Interviewer: What is the target, and which two sequences does the work begin from?

Designer: It is the ribosomal silencing factor RsfS from Candidatus Stercoripulliclostridium, possibly just one domain of it. Proteins of this family bind the large ribosomal subunit and keep it from joining the small one.

Interviewer: Then here is the target's sequence: MEALALTELIYKVLDDKQGGDIEVVELGQSEIADYFVIATGKNFNHVRALAEEVEDKLAAQGVLATRREGLREGRWVVIDYDNVIVHIFSADTREFYCLEKLWKSRNTKSASDSKSE
And here is the starting binder, a 70-residue minibinder: SAKERRKEALVEELYEEYAPRRKELKAAGASEEELLRVLVDLAFDLFKEKKLSGFTWEEKMDVVMEVENQ

Predicted starting complex, target first:
Amino acid sequence: MEALALTELIYKVLDDKQGGDIEVVELGQSEIADYFVIATGKNFNHVRALAEEVEDKLAAQGVLATRREGLREGRWVVIDYDNVIVHIFSADTREFYCLEKLWKSRNTKSASDSKSE
Amino acid sequence: SAKERRKEALVEELYEEYAPRRKELKAAGASEEELLRVLVDLAFDLFKEKKLSGFTWEEKMDVVMEVENQ
């Protein structure tokens, strides 16, 4: 499945399961992945439920994660699909790490900083 | 623990690479956002070089955040 199509499927699964503040981040030329999908769960049970739903729905499409982290604690779950990495956070943990700020708009050069903002 | 000592060594090595670049970039007028991106890029290059298969995303980002706070 193409990375963008996979990203859109993950977005829909998270949205259908009441995931909060769902953000898609395009990484551009990064060797880490093509996209992040970042979402917030209301509590540790919801974070885990969101992660399990993503894996269940994608497995039904024949797409399996290569790695999973943090499911037990339910504070920051990472589901790695190689070209797409899903990050599901509690609100406090999301605020602390701010992943979307670190990778968002990374294709923007210093020249764009000289634009009127 | 051995893992904690490894994290401390990573922080130290990353800081040693980042600090002079931070000074040069600040002098050149780099934004805080640009400084952070350079730190993250250096960090993930270092993590790849060290082949850190046993470190989670959280542990890697803890190294980054500790260096940023210095």

Designer: The site on the target is mostly greasy and aromatic, with charges around it. Helices supply F96, Y97, L99, L102 and W103, along with K101 and R106. Strands add F36, W76, V78, I85, H87 and the acidic E69. A loop brings S30, E31 and I32.

Interviewer: How does the starting binder sit there?

Designer: Through its second and third helices and the loop between them. On helix 2, the binder's L36 and V40 cover the target's L102, F44 lies against I32 and W103, D41 pairs with R106, and K48 pairs with E31. On helix 3, W57 is the centerpiece, touching I32, F36, W76, V78, H87 and W103, while M61 and M65 cover Y97.

Interviewer: Is any of this measured?

Designer: No. The structures are computed, and so are the outcomes: each reflects how a structure prediction model rates the variant's interface. Whether any of these designs really binds is unknown.

Interviewer: The first step is R37K/D62Y, one mutation on helix 2 and one on helix 3. Good or bad for predicted binding?

Designer: Bad, by prediction, so the starting binder remains the working design. R37 grazes the target's L102, K104, S105 and R106; K37 grazes only K101, L102 and R106. D62 hydrogen-bonds to the target's Y97, and Y62 merely brushes it. The lost hydrogen bond is a likely contributor, but the two mutations come together, so neither can be blamed alone.

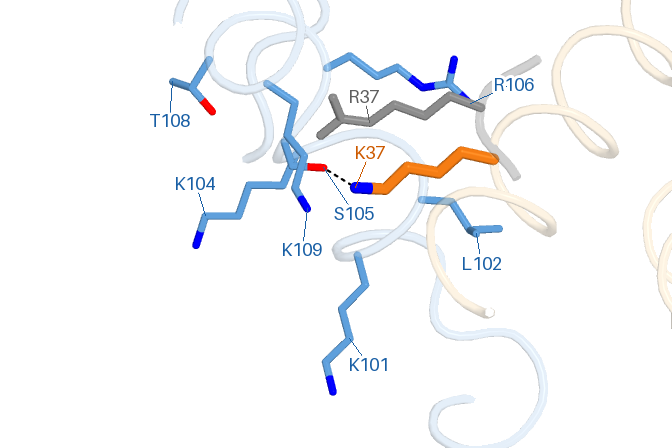
R37K on the binder, with the old side chain in gray, the new one in orange and target residues including K101, L102, S105 and R106 in blue. The close-ups each come from a single predicted structure, whose polar contacts are dashed; the text follows the consensus of the predictions, so the two can differ.

Interviewer: Next is L36K/E58M, again one mutation on each of those helices. Does this variant lose predicted affinity for the target?

Designer: No, it is predicted to gain affinity, and it becomes the working design. K36 still lies along the target's L102, as L36 did. E58 pairs with the target's R75 and rests on W76; M58 gives up the charge pair, keeps W76 and adds Y97. My inference is that a flexible, greasy side chain suits those two aromatic rings, though this step doesn't separate the two mutations.

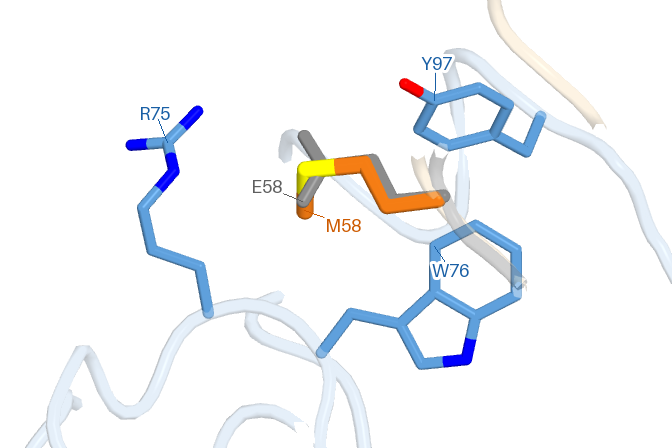
E58M on the binder, beside the target's R75, W76 and Y97.

Interviewer: True or false: relative to the working design, K48R/F55K would favor binding to the target? Position 48 is near the end of helix 2, and 55 is in the loop after it.

Designer: False; it is predicted to disfavor binding, and by a large margin. The working design is unchanged. Beforehand, K48 pairs with the target's E31 and F55 lightly touches E69. Afterward the model no longer settles on a reliable placement, so there are no new contacts to interpret. Nor can the damage be assigned to one mutation.

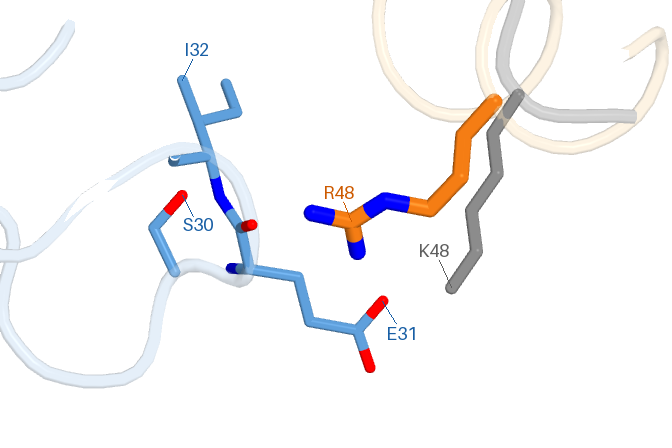
K48R on the binder, with the variant laid onto the earlier design's pose, near the target's S30, E31 and I32.

Interviewer: Now two mutations on helix 2, K36R/F44V. Is predicted binding impaired?

Designer: Yes, severely impaired in the prediction, and the working design stays. K36 lies on the target's L102, while F44 fills space against I32 and W103. With R36 and V44, the predicted placement is again too uncertain to read. Valine is much smaller than phenylalanine and has no ring, so a poorly filled contact at 44 is a reasonable suspicion, but K36R is present too.

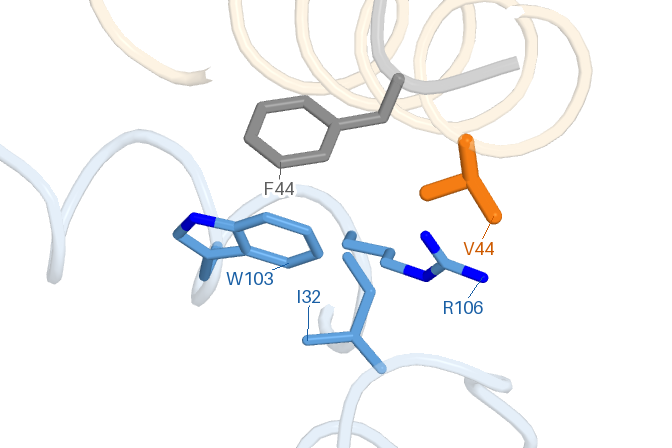
F44V on the binder, facing the target's I32, W103 and R106.

Interviewer: K36R returns in the next step, this time as K36R/R37N. Good or bad for predicted binding?

Designer: Bad, though not drastically so, and the working design is kept. R36 holds the same contact with the target's L102. N37 looks busier than R37, which sits near the like-charged R106: it hydrogen-bonds to S105, its backbone hydrogen-bonds to R106, and it rests against R106. The contacts don't explain the loss. The pose does survive K36R here, which adds to the suspicion about F44V in the previous step.

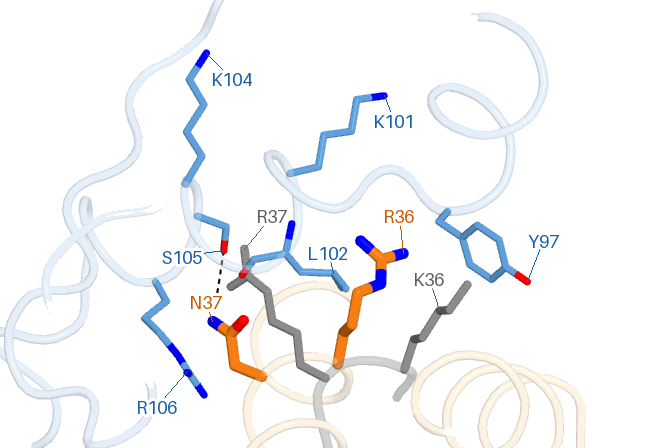
K36R and R37N on the binder, near the target's L102, S105 and R106.

Interviewer: Then D41E, a single mutation in the middle of helix 2. Does the variant lose predicted affinity for the target?

Designer: Yes, affinity is predicted to drop, so D41 stays in the working design. D41 has no steady partner by this point. The longer E41 reaches the target's S30 and W103 with hydrogen bonds and also rests on I32. Elsewhere R37 gains W103, but F44 loses W103, K48 loses its charge pair with E31, and T56 loses E69. Perhaps the new contacts cost more than they bring.

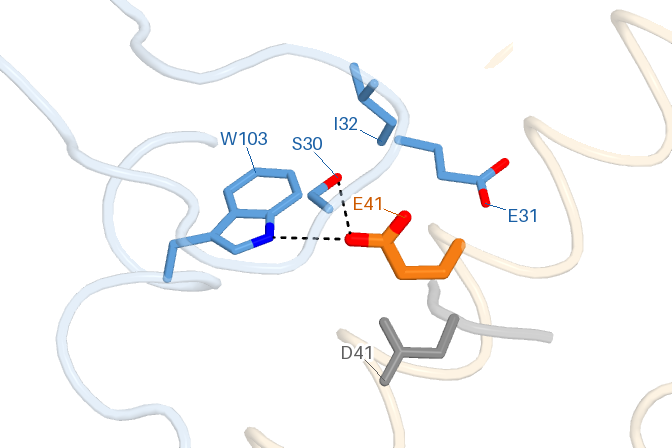
D41E on the binder, with the target's S30, E31, I32 and W103.

Interviewer: The same mutation comes back with a partner one helical turn along: D41E/D45R. True or false: relative to the working design, it would favor binding to the target?

Designer: True, according to the prediction, and both mutations enter the working design. E41 again hydrogen-bonds to the target's S30 and W103. D45 touches nothing steadily, and R45 only grazes E31. R37 gains W103, while F44 and W57 lose it and K48 still loses its pair with E31. Since D41E alone is predicted to hurt, D45R makes the difference in this pairing. A likely reason is charge: arginine suits the acidic E31 better than aspartate does.

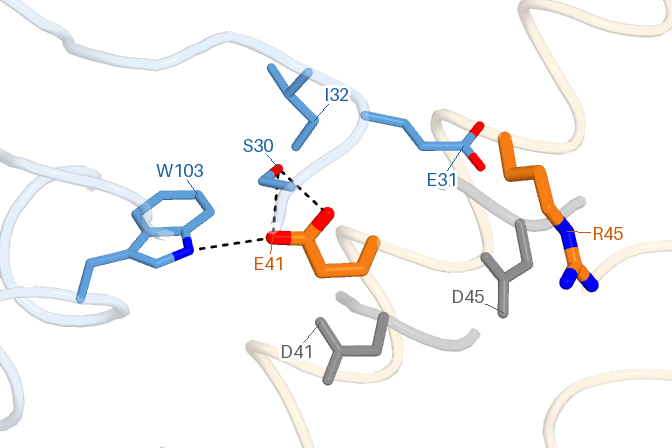
D41E and D45R on the binder, around the target's S30, E31, I32 and W103.

Interviewer: Next, F44L/F55Q, which changes a phenylalanine on helix 2 and another in the loop. Is predicted binding impaired?

Designer: Yes, heavily impaired by prediction, and the working design holds. F44 rests on the target's I32; L44 touches I32, F36 and H87, and Q55 still only grazes E69. But the whole pose shifts. K36 picks up a hydrogen bond to the backbone of F96, V40 trades L102 for L99, and E41 loses its hydrogen bond to W103. Leucine is greasy but lacks the ring, which may matter at 44, though F55Q clouds the reading.

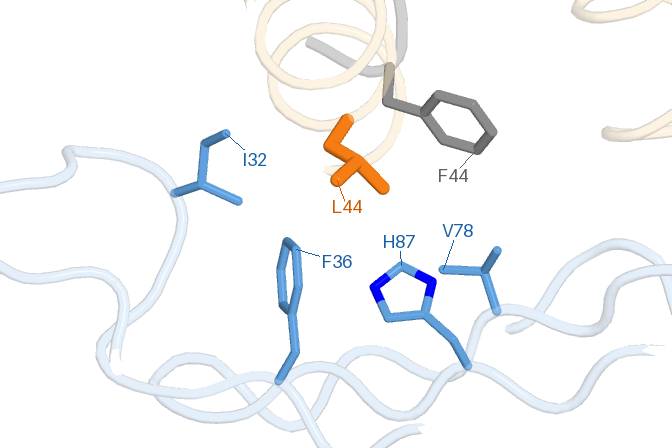
F44L on the binder, with the old binder laid onto the new pose, near the target's I32, F36, V78 and H87.

Interviewer: F44Y keeps the ring and adds a hydroxyl. On its own, is it good or bad for predicted binding?

Designer: Bad, in the model's view, and F44 remains in the working design. Y44 still rests on the target's I32 and now touches E31 as well, so contact isn't what is missing. I infer that the polar hydroxyl is unwelcome here, since it shows no hydrogen bond to the target in return.

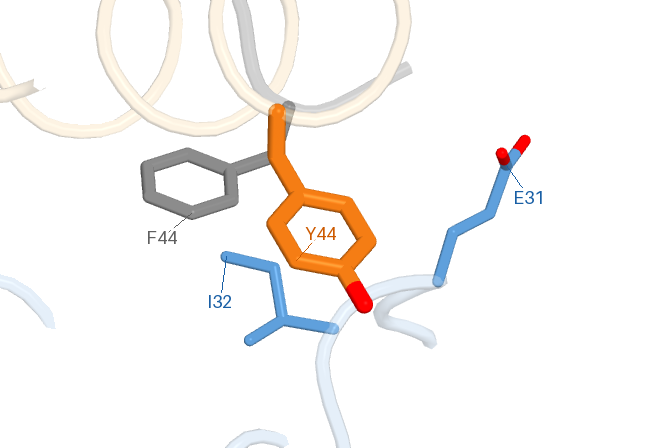
F44Y on the binder, against the target's E31 and I32.

Interviewer: Now K48R by itself, swapping one positive side chain for a larger one. Does the variant lose predicted affinity for the target?

Designer: Yes, a great deal of affinity is predicted to be lost, so K48 stays in the working design. K48 only grazes the target's E31. R48 finds much more: hydrogen bonds to the backbone of I32 and D82, and a charge pair with D80. Meanwhile T56 comes away from E69 and M61 from L99. The bulkier arginine may be buying polar contacts at the expense of packing elsewhere.

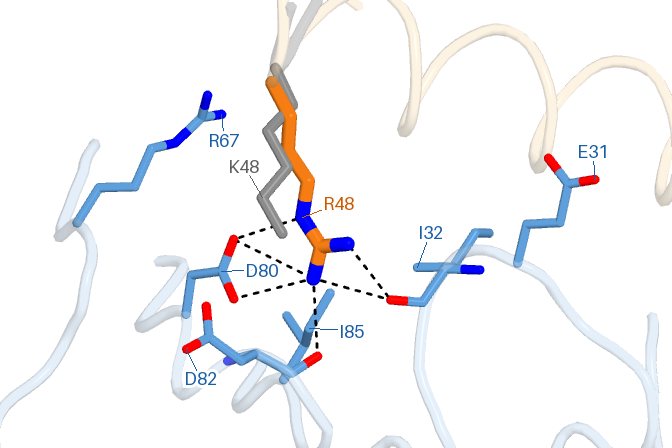
K48R on the binder, with the old binder laid onto the new pose, near the target's E31, I32, D80 and D82.

Interviewer: K36L puts the starting binder's leucine back on helix 2. True or false: relative to the working design, it would favor binding to the target?

Designer: False; it is predicted to disfavor binding, and the working design keeps K36. Both side chains rest on the target's L102, so the listed contacts don't explain the difference. It does test position 36 alone, and here lysine is preferred to leucine. That suggests L36K contributed to the earlier gain with E58M, without proving how much.

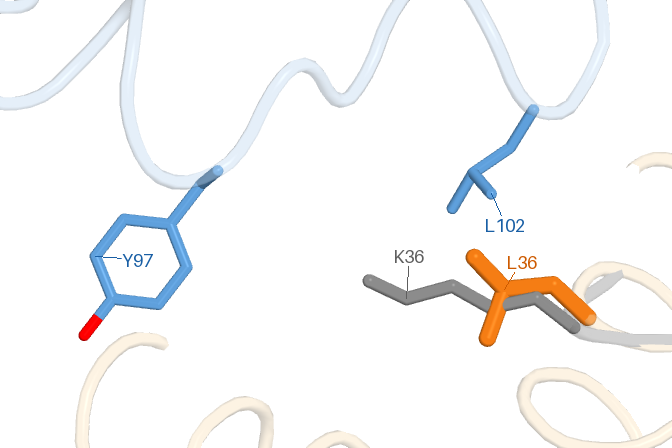
K36L on the binder, beside the target's Y97 and L102.

Interviewer: The next step is K60M/E68Q, two mutations on helix 3. Is predicted binding impaired?

Designer: Yes, impaired by prediction, and neither mutation is kept. K60 sits near the target's R67, a like charge, and M60 removes that clash without finding a partner. Position 68 has no steady contact before or after. The one listed loss is distant: V40 on helix 2 comes away from W103. The contacts offer no clear reason, and the two mutations aren't separated.

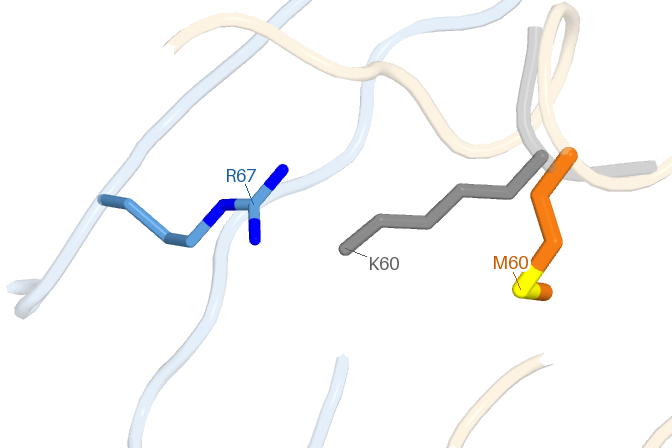
K60M on the binder, near the target's R67.

Interviewer: S53T is a small change in the loop ahead of helix 3. Good or bad for predicted binding?

Designer: Good, by prediction, and T53 joins the working design. Neither S53 nor T53 has a steady contact with the target. What changes is nearby: W57 now also rests on the target's E69. Any benefit is therefore probably indirect, perhaps through how the loop positions the start of helix 3.

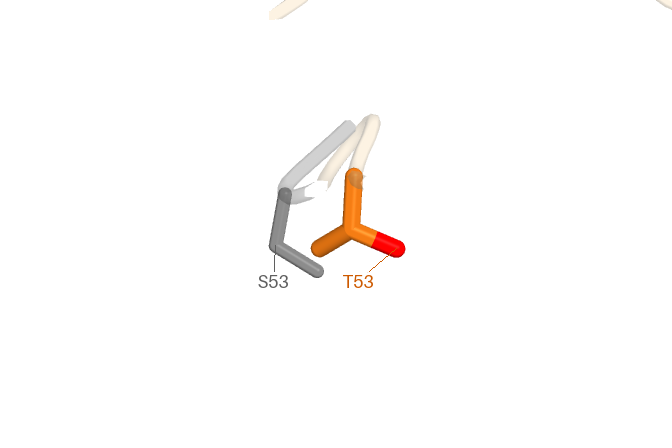
S53T on the binder, in a stretch of loop with no target residue close enough to be drawn.

Interviewer: Now E33D/F44Y, with both mutations on helix 2. Does this variant lose predicted affinity for the target?

Designer: Yes, affinity is predicted to fall, and the working design stands. E33 grazes the target's K101, L102 and S105; the shorter D33 pairs with K101 and hydrogen-bonds to S105. Y44 touches E31 and I32, and R45 gains a charge pair with E31. Against that, W57 loses E69. F44Y has already been unfavorable alone, so it is the likelier cause, but this step doesn't settle what E33D does.

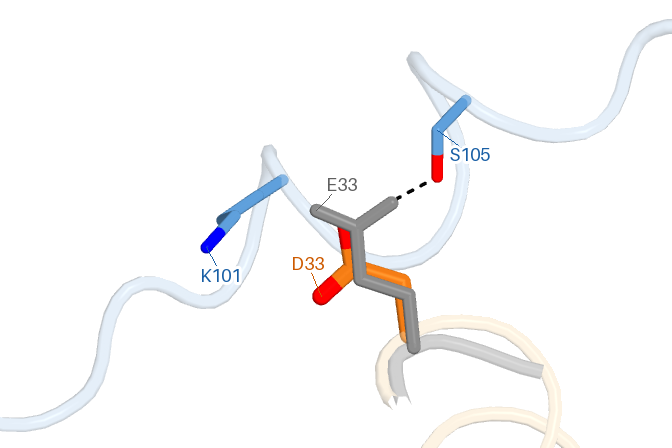
E33D on the binder, near the target's K101 and S105.

Interviewer: Then R6Q/F44Y, pairing the tyrosine with a change on helix 1. True or false: relative to the working design, it would favor binding to the target?

Designer: False; the prediction is that it disfavors binding, so nothing is carried forward. Position 6 has no steady target contact with either residue. Y44 again touches the target's E31 and I32, while W57 loses both E69 and L99. The result is in keeping with F44Y alone, and R6Q can't be judged separately.

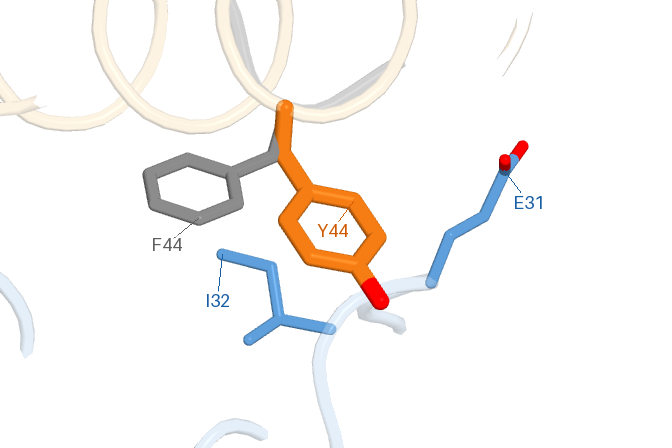
F44Y on the binder in the variant that also carries R6Q, beside the target's E31 and I32.

Interviewer: And F44Y/V63I, where the second mutation enlarges a greasy side chain on helix 3. Is predicted binding impaired?

Designer: Yes, the model has it impaired, and the working design is unchanged. Y44 makes the same contacts with the target's E31 and I32, and R45 pairs with E31. But T56 loses E69, and W57 loses E69 and L99. V63 and I63 both lack steady target contacts, so V63I has no visible role at the interface, and its own effect remains open.

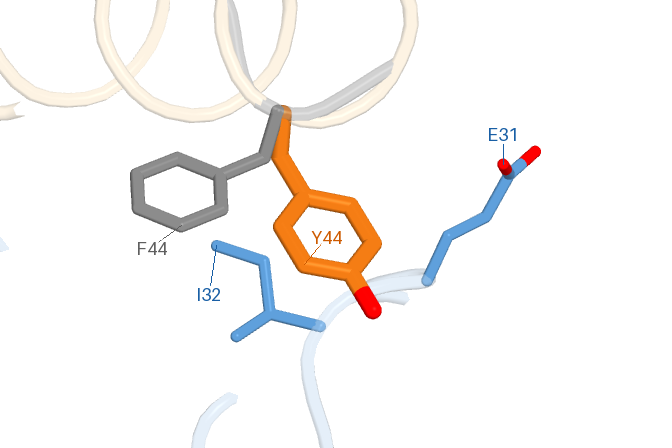
F44Y on the binder in the variant that also carries V63I, beside the target's E31 and I32.

Interviewer: What about F44Y alone in the current working design, which now has T53? Good or bad for predicted binding?

Designer: Bad again, by prediction, and F44 stays. Y44 rests on the target's I32, just as F44 does, but W57 loses its contact with E69. With no companion mutation, this supports the earlier inference: the ring fits, and the added polar group doesn't help.

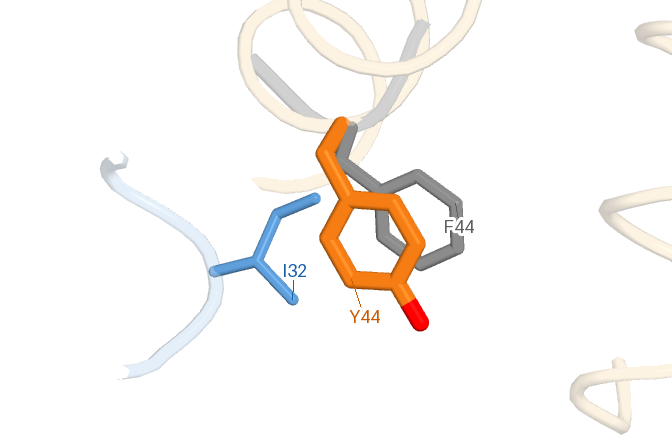
F44Y on the binder, as a single mutation beside the target's I32.

Interviewer: And E33D alone, also in that working design. Does the variant lose predicted affinity for the target?

Designer: No, affinity is predicted to be preserved, roughly unchanged, so the working design keeps E33. D33 swaps light touches on the target's K101, L102 and S105 for firmer contact and a charge pair with K101. That brings no predicted gain, perhaps because the acidic charge is there either way.

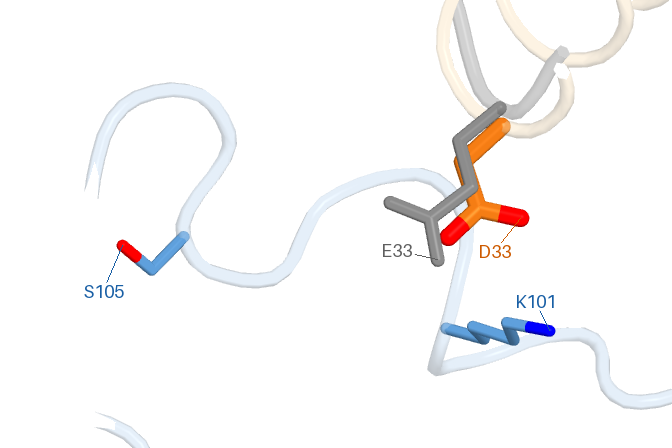
E33D on the binder, as a single mutation near the target's K101 and S105.

Interviewer: Which design is the overall best, and how does it compare with the start?

Designer: It is the working design from the S53T step, carrying L36K, D41E, D45R, S53T and E58M. It is predicted to be far better than the starting binder, with a confidently modelled interface. Its sequence is: SAKERRKEALVEELYEEYAPRRKELKAAGASEEELKRVLVELAFRLFKEKKLTGFTWMEKMDVVMEVENQ

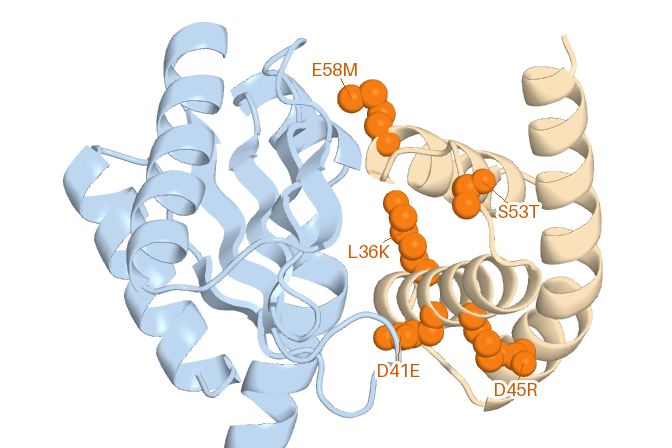
The whole final complex, with the target in pale blue, the binder in pale orange, and the side chains that differ from the start as orange spheres.

Interviewer: So what does this target want from a binder?

Designer: The predictions favor a greasy, aromatic core with carefully chosen charges around it. W57 is the center, reaching the target's I32, F36, E69, W76, V78, H87 and L99. It was never mutated, so its importance is read from its contacts. M58, M61 and M65 line the target's W76, F96, Y97 and L99, where flexible greasy side chains look suitable.

Interviewer: And on helix 2?

Designer: Position 44 wants a plain phenylalanine against the target's I32. Tyrosine is unfavorable every time, including twice alone; valine and leucine do much worse, but only alongside other mutations. Position 36 prefers lysine to leucine, while V40 covers L102 and W103. R37 seems worth keeping, since both replacements tried there fared worse, though never alone. Position 48 wants lysine, as arginine alone is strongly unfavorable.

Interviewer: How should the charges be handled?

Designer: As a set. E41 helps only with R45 beside it, which suggests positive charge is welcome near the target's E31. An acid at 33 suits K101, and its length hardly matters. D62 is best left to its hydrogen bond with Y97, though its only replacement came with R37K.

Interviewer: And what should a designer avoid?

Designer: Avoid a polar group on the ring at 44, and be wary of trimming that side chain. Above all, don't just count contacts: R48 and N37 both gain hydrogen bonds in variants predicted to be worse, while S53T helps without touching the target.